# Side-chain replacements in a minibinder against dUTP diphosphatase

Target, dUTP diphosphatase: MFLKIKAITDFTYNYFKFVANESATESGLDLVTPQTTIVPPKAIGFKIKLGLKCEPSFEDGLVRGFYLYPRSSMGSKTPLRLANSVGIIDFSYRGEIMAVVDNISDEEFKVEQGVRLFQLCSPDLSPIKFKLLTDDEELSSTDRGEGGFGSTGIEVEYKLPKQIQKLFD

Starting binder, 81 residues: SELDYDKIKKQLIKIAENAKKRGADKEEIDTALQLLKKADDDEEMAKFLRQLMRSDIFEYMSEEDQETLKELLEEVEEAMQ

The two are predicted to dock like this:
Amino acid sequence: MFLKIKAITDFTYNYFKFVANESATESGLDLVTPQTTIVPPKAIGFKIKLGLKCEPSFEDGLVRGFYLYPRSSMGSKTPLRLANSVGIIDFSYRGEIMAVVDNISDEEFKVEQGVRLFQLCSPDLSPIKFKLLTDDEELSSTDRGEGGFGSTGIEVEYKLPKQIQKLFD
Amino acid sequence: SELDYDKIKKQLIKIAENAKKRGADKEEIDTALQLLKKADDDEEMAKFLRQLMRSDIFEYMSEEDQETLKELLEEVEEAMQ
Repeated sequence: MFLKIKAITDFTYNYFKFVANESATESGLDLVTPQTTIVPPKAIGFKIKLGLKCEPSFEDGLVRGFYLYPRSSMGSKTPLRLANSVGIIDFSYRGEIMAVVDNISDEEFKVEQGVRLFQLCSPDLSPIKFKLLTDDEELSSTDRGEGGFGSTGIEVEYKLPKQIQKLFD
Repeated sequence: SELDYDKIKKQLIKIAENAKKRGADKEEIDTALQLLKKADDDEEMAKFLRQLMRSDIFEYMSEEDQETLKELLEEVEEAMQ
């Protein structure tokens, strides 16, 4: 899988610039926490913004989604768990990549800038190559856009009480 | 780990600051130093060192500092075995 990467933050841009020339033999592309974030005690479905947008392509030209996985350090060293077990990122998604987490602890957890808890994986776990886009470059537009109308998943918040609330209004 | 990461991190901070004085990009250096702060085991340190050696920052290092990086990576990789 090949990714065009659009950084949202200066930190994310400089991270991918720093790692751009690394020979990738690993199954995942590590993502970095672009800004320190505090996850509340016992949080359910807390969104962590990862400071990037992606456009995937495949050598055979076929349409495929890809994955957001935890790195092993998230499970072994933190009380954070992916709320959805794995993030499925559709081929046409052009919004910000987010991780949706639960905090299983009774204490807040601080995810500091520069910590690597998440990775992107191709469908077959082959190494990911990428191009870091400059400020003047844009991702391709899609019918879904950045999670606009007809959006299917990555930006879906768990808001069941809100939808139920509207039914009673 | 058998390695003294506080000592290794101090050496790497000095190398990065020397590279900045020689013209390396300040924002890339500052980002690398934030990543270094979070390299707390052999696997994360080895990954950081490989990334640093392949980065644009490496080209601004003295030959002595480049050799020090190679030696540090060898030490960390040996500790992982």

The site comprised a helical stretch of the target (Phe11, Asn14, Tyr15, Lys17, Phe18, Val19), Lys77, and loops bearing Asn21, Glu22, Glu26, Asp30, Arg71 and Glu112 to Arg116. The binder approached mainly through helices 2 and 3. Every structure and binding outcome described here was computed, not measured.

## E44Y and R54W

The mutant carrying E44Y and R54W was predicted to bind far worse than the starting design. On helix 3, Glu44 had formed salt bridges with target Arg71 and Arg116, and Arg54 had hydrogen-bonded to the target's Asn21 backbone. Uncharged aromatics may have suited this polar surface poorly, but the mutant could not be placed reliably.

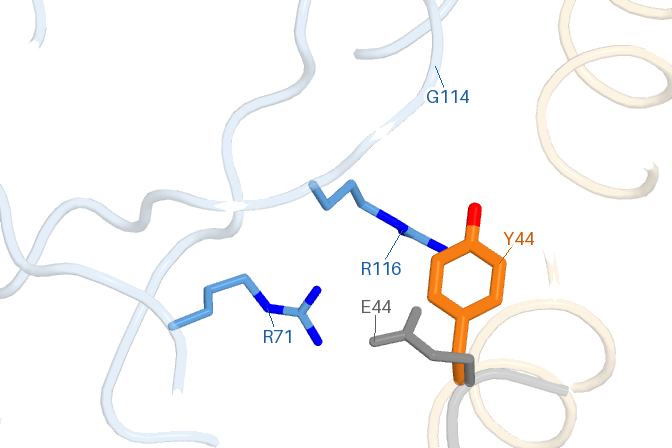
E44Y overlaid on the earlier pose near Arg71 and Arg116, with the old side chain gray, the new one orange and target residues blue. These views use one predicted model apiece and draw its polar contacts as dashes; the discussion ignores those that don't recur across predictions.

## T31Q

T31Q was expected to reduce affinity greatly. Like threonine, glutamine at this helix 2 position touched target Phe11, Asn14 and Tyr15. However, binder Glu28 lost Lys17 and Phe18, and binder Leu35 lost Gly114, suggesting that the longer side chain disturbed the seating of the helix.

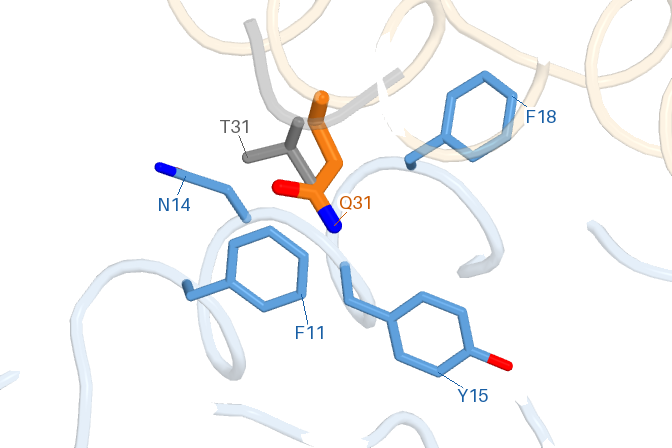
T31Q with target Phe11, Asn14, Tyr15 and Phe18.

## Q51E and D56E

With Q51E and D56E, predicted affinity was higher. Position 51, on helix 3, stayed against target Phe18 and Val19 and turned its hydrogen bond with Arg116 into a salt bridge, although it now lay near the like-charged Glu22. Binder Arg54 paired with Glu22, binder Glu44 lost its bridge to Arg116, and position 56 remained marginal. The new charge pairs may have helped, though neither replacement was tested alone. Both entered the working design.

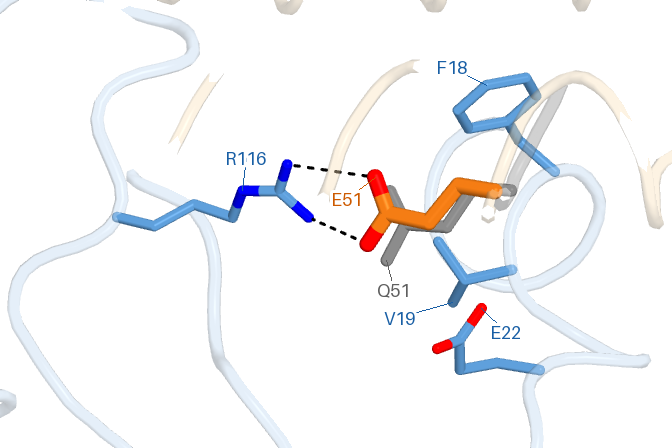
Q51E with target Phe18, Val19, Glu22 and Arg116.

## T31S and K47R

Computed binding went down sharply with T31S and K47R. Ser31 no longer reached target Tyr15. On helix 3, Lys47 had bridged target Glu26 and Asp30; arginine kept only the Asp30 bridge and lay near the positive Arg71 as well as Arg116. Either change could have been responsible.

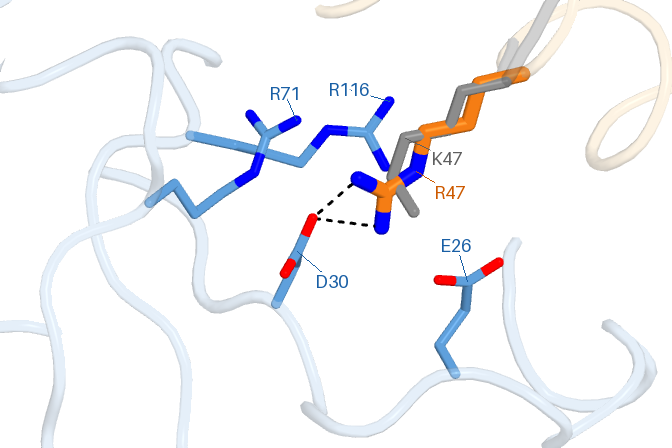
K47R with target Glu26, Asp30, Arg71 and Arg116.

## T31A

T31A left predicted affinity about the same, and threonine was retained. Alanine touched target Phe11 and Asn14 but not Tyr15, while binder Leu35 and Glu44 gained contacts with Arg116. The Tyr15 contact therefore seemed dispensable, making its loss an unlikely sole explanation for the T31S and K47R result.

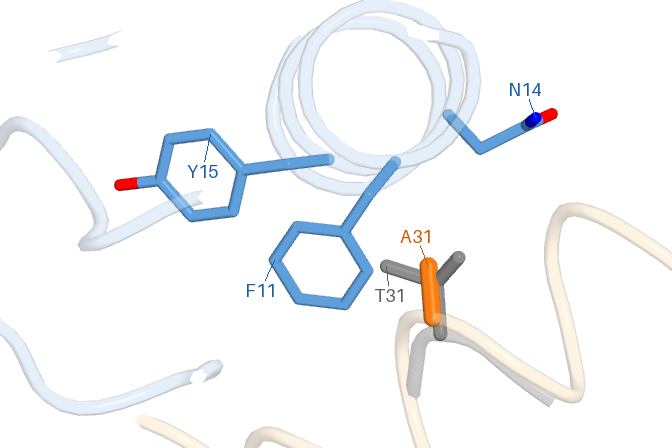
T31A with target Phe11, Asn14 and Tyr15.

## K38A and E51N

The K38A and E51N mutant was predicted to bind about as well as the working design and was not adopted. Shortening Lys38, on helix 2, removed its salt bridge with target Glu112 but preserved contact with Val115. Asn51 stayed against Phe18 and Val19, exchanging the Arg116 salt bridge for a hydrogen bond to the Ala20 backbone. Binder Glu44 regained Arg116, perhaps compensating.

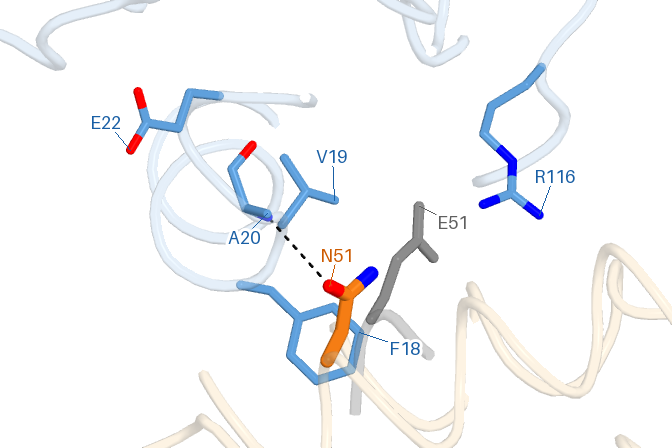
E51N with target Phe18, Val19, Ala20, Glu22 and Arg116.

## L35S and E51R

Predicted affinity was far lower with L35S and E51R, and no dependable binding arrangement emerged. Leu35, on helix 2, had rested against target Tyr15, Phe18 and Gly114, a largely nonpolar patch that serine would cover poorly. Arg51 would also bring positive charge toward target Arg116. The two effects could not be separated.

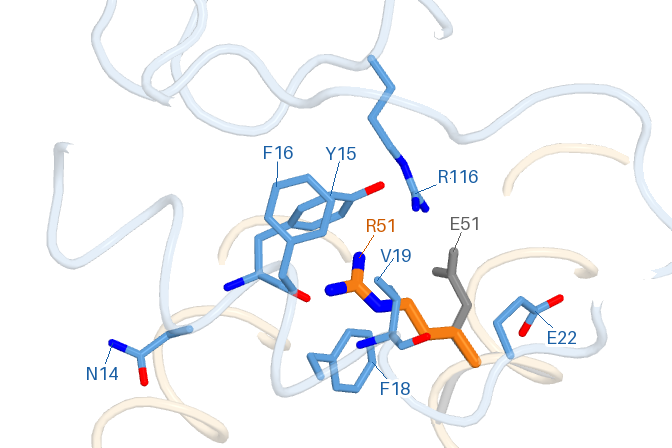
E51R overlaid on the earlier pose near target Phe18, Val19, Glu22 and Arg116.

## K38M

K38M was expected to enhance affinity and joined the working design. Methionine gave up the salt bridge with target Glu112 but lay along Glu112, Gly114 and Val115. Binder Gln34 gained a hydrogen bond to the Gln113 backbone and binder Glu44 regained Arg116, while binder Arg54 lost its Glu22 bridge. A flexible, uncharged side chain apparently fitted this loop better than lysine.

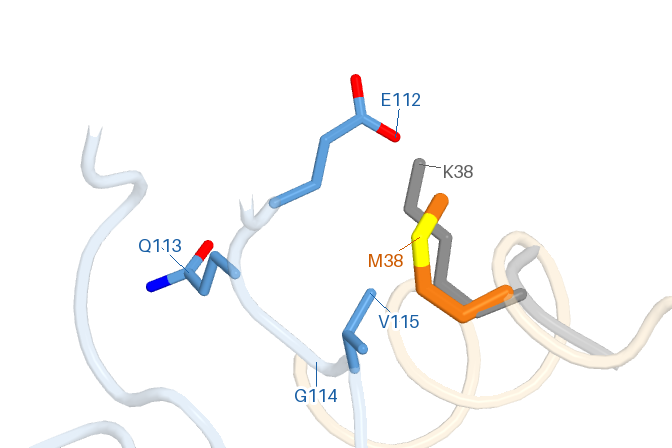
K38M with target Glu112, Gln113, Gly114 and Val115.

## E28V and R54N

Computed binding went up with E28V and R54N, and both were carried forward. Val28, on helix 2, lost the salt bridge to target Lys17 but stayed against that residue and Phe18, plausibly offering the ring a more hydrophobic neighbor. Asn54 hydrogen-bonded to Glu22 in place of the Asn21 backbone. Binder Asp40 also paired with Lys77, and binder Glu56 met Lys17. Neither replacement could be credited individually.

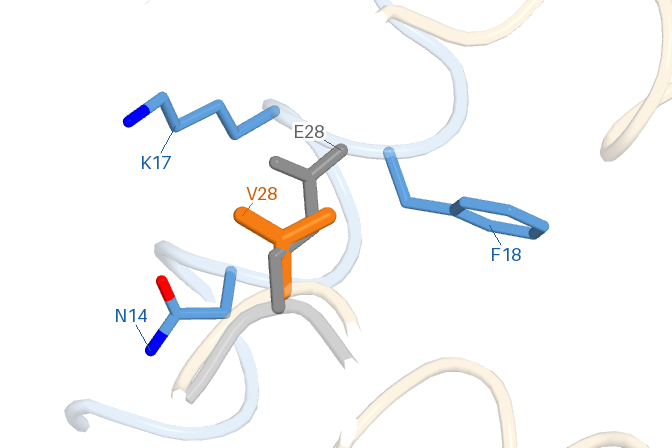
E28V with target Asn14, Lys17 and Phe18.

## T31Y

The T31Y mutant was predicted to bind far worse, and its position on the target was uncertain. Threonine had nestled against target Phe11, Asn14 and Tyr15. Given the results for glutamine and alanine, this space probably could not accommodate a large side chain.

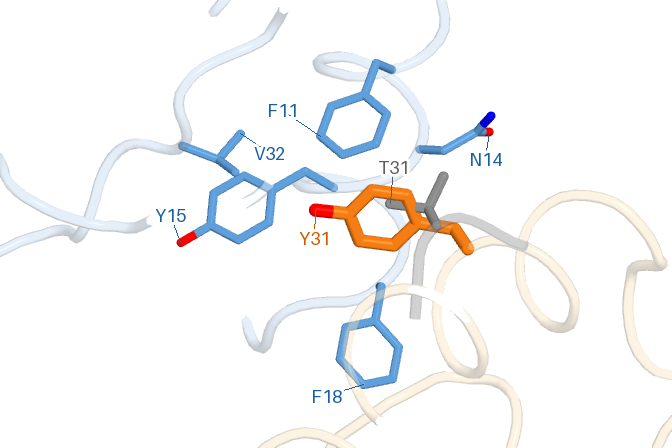
T31Y with target Phe11, Asn14, Tyr15 and Phe18.

## Q34R and L35I

Q34R with L35I made little difference to computed binding, and neither was kept. On helix 2, Arg34 preserved glutamine's contacts with target Phe11 and Gln113 and added a salt bridge to Glu112. Ile35 still met Tyr15 and Phe18 but lost Gly114. The changes may have offset each other, or both may have been minor.

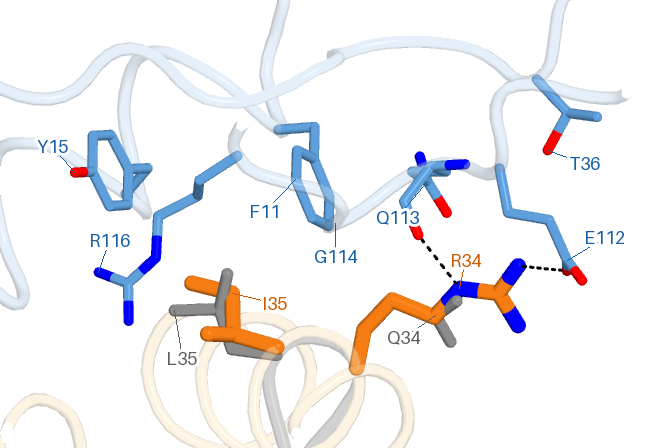
Q34R and L35I with target Phe11, Tyr15, Glu112, Gln113 and Gly114.

## A32D and K47D

Together, A32D and K47D were expected to reduce affinity severely. Asp32, on helix 2, put a carboxylate against target Phe18, where alanine had offered a methyl group. Asp47 faced target Glu26 and Asp30 with like charge instead of forming salt bridges. Binder Glu44, Glu51 and Asn54 also lost contacts. Burial of charge and repulsion were both plausible causes.

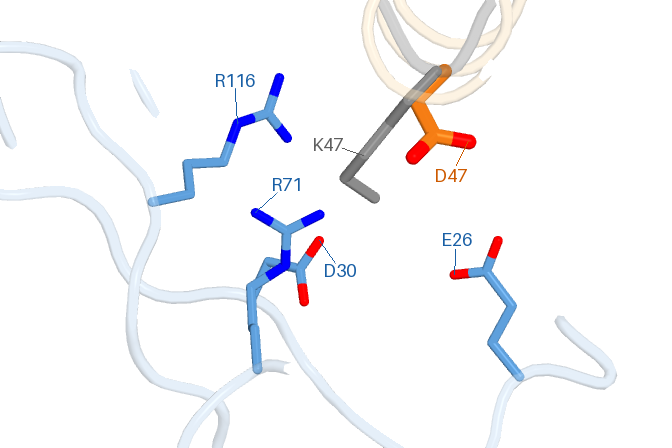
K47D with target Glu26, Asp30, Arg71 and Arg116.

## E27R and S55I

Predicted affinity was lower with E27R and S55I. Position 27, on helix 2, only grazed target Asn14 before and after. Ser55, in the loop following helix 3, had touched Phe18, whereas isoleucine merely brushed Asn21. Binder Asn54 and Glu56 lost Glu22 and Lys17, respectively, hinting that the bulkier residue shifted the loop, although E27R could have contributed.

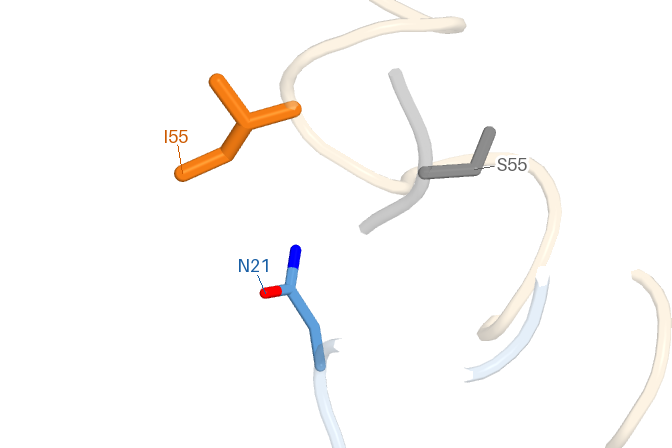
S55I near target Asn21, with the old binder overlaid on the new pose.

## L52I and N54H

Computed binding was essentially unchanged by L52I and N54H, so the working design stood. Ile52, on helix 3, still lay against target Phe18, and His54 maintained the hydrogen bond to Glu22. Each apparently filled its predecessor's role.

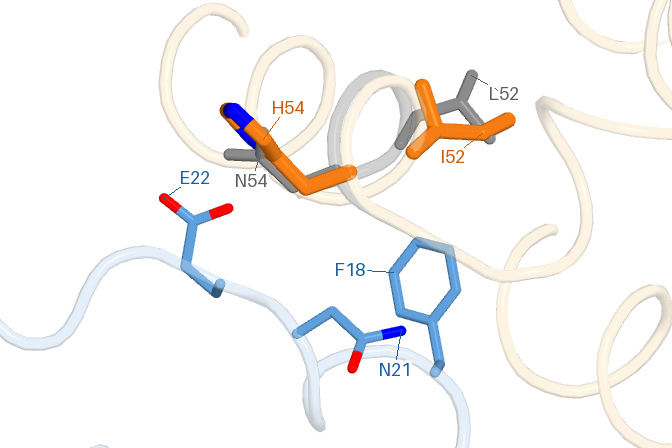
L52I and N54H with target Phe18, Asn21 and Glu22.

## M38H and D40I

The mutant with M38H and D40I was predicted to bind about equally well and was not adopted. His38 covered the same target residues as methionine and added a hydrogen bond to the Gln113 backbone. Ile40, in a binder loop, lost the Lys77 salt bridge and found no lasting partner, and binder Glu44 lost Arg116. Gains and losses may have balanced.

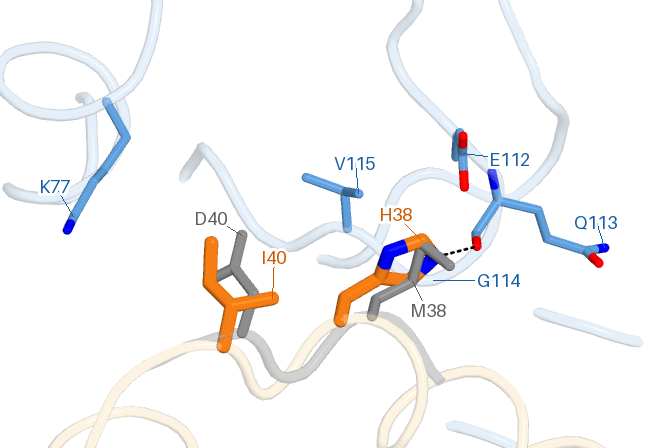
M38H and D40I with target Lys77, Glu112, Gln113, Gly114 and Val115.

## Final design and preferences of the site

The best design combined E28V, K38M, Q51E, R54N and D56E. It had a confidently modelled interface and was predicted to bind far better than the starting binder.

Final binder: SELDYDKIKKQLIKIAENAKKRGADKEVIDTALQLLKMADDDEEMAKFLRELMNSEIFEYMSEEDQETLKELLEEVEEAMQ

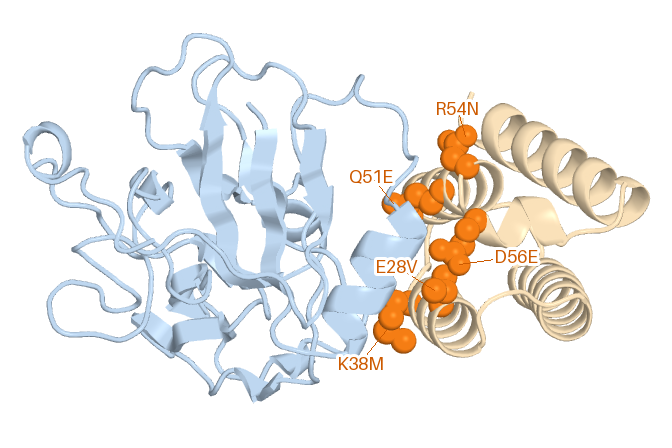
The final complex, with the target pale blue, the binder pale orange and side chains that differ from the start as orange spheres.

The predictions favored a largely nonpolar surround for target Phe18, supplied by binder Val28, Ala32, Leu35, Phe48, Leu52 and Ile57, with Ser55 alongside. Isoleucine appeared acceptable at 35 and 52. Position 31 suited a small residue, threonine or alanine, and position 38 suited methionine, or possibly histidine, against the target's Glu112 to Val115 loop.

Around this core, the favored designs matched the target's charges: binder Glu44 faced Arg71 and Arg116, Lys47 faced Glu26 and Asp30, and Glu51 faced Arg116, though asparagine seemed tolerable at 51. Asparagine or histidine at 54 provided a hydrogen bond to Glu22.

The predictions argued most directly against large side chains at 31. Less certainly, because they were tested in pairs, they disfavored aspartate at 32 or 47, serine at 35, arginine at 47 or 51, tyrosine at 44, tryptophan at 54 and isoleucine at 55.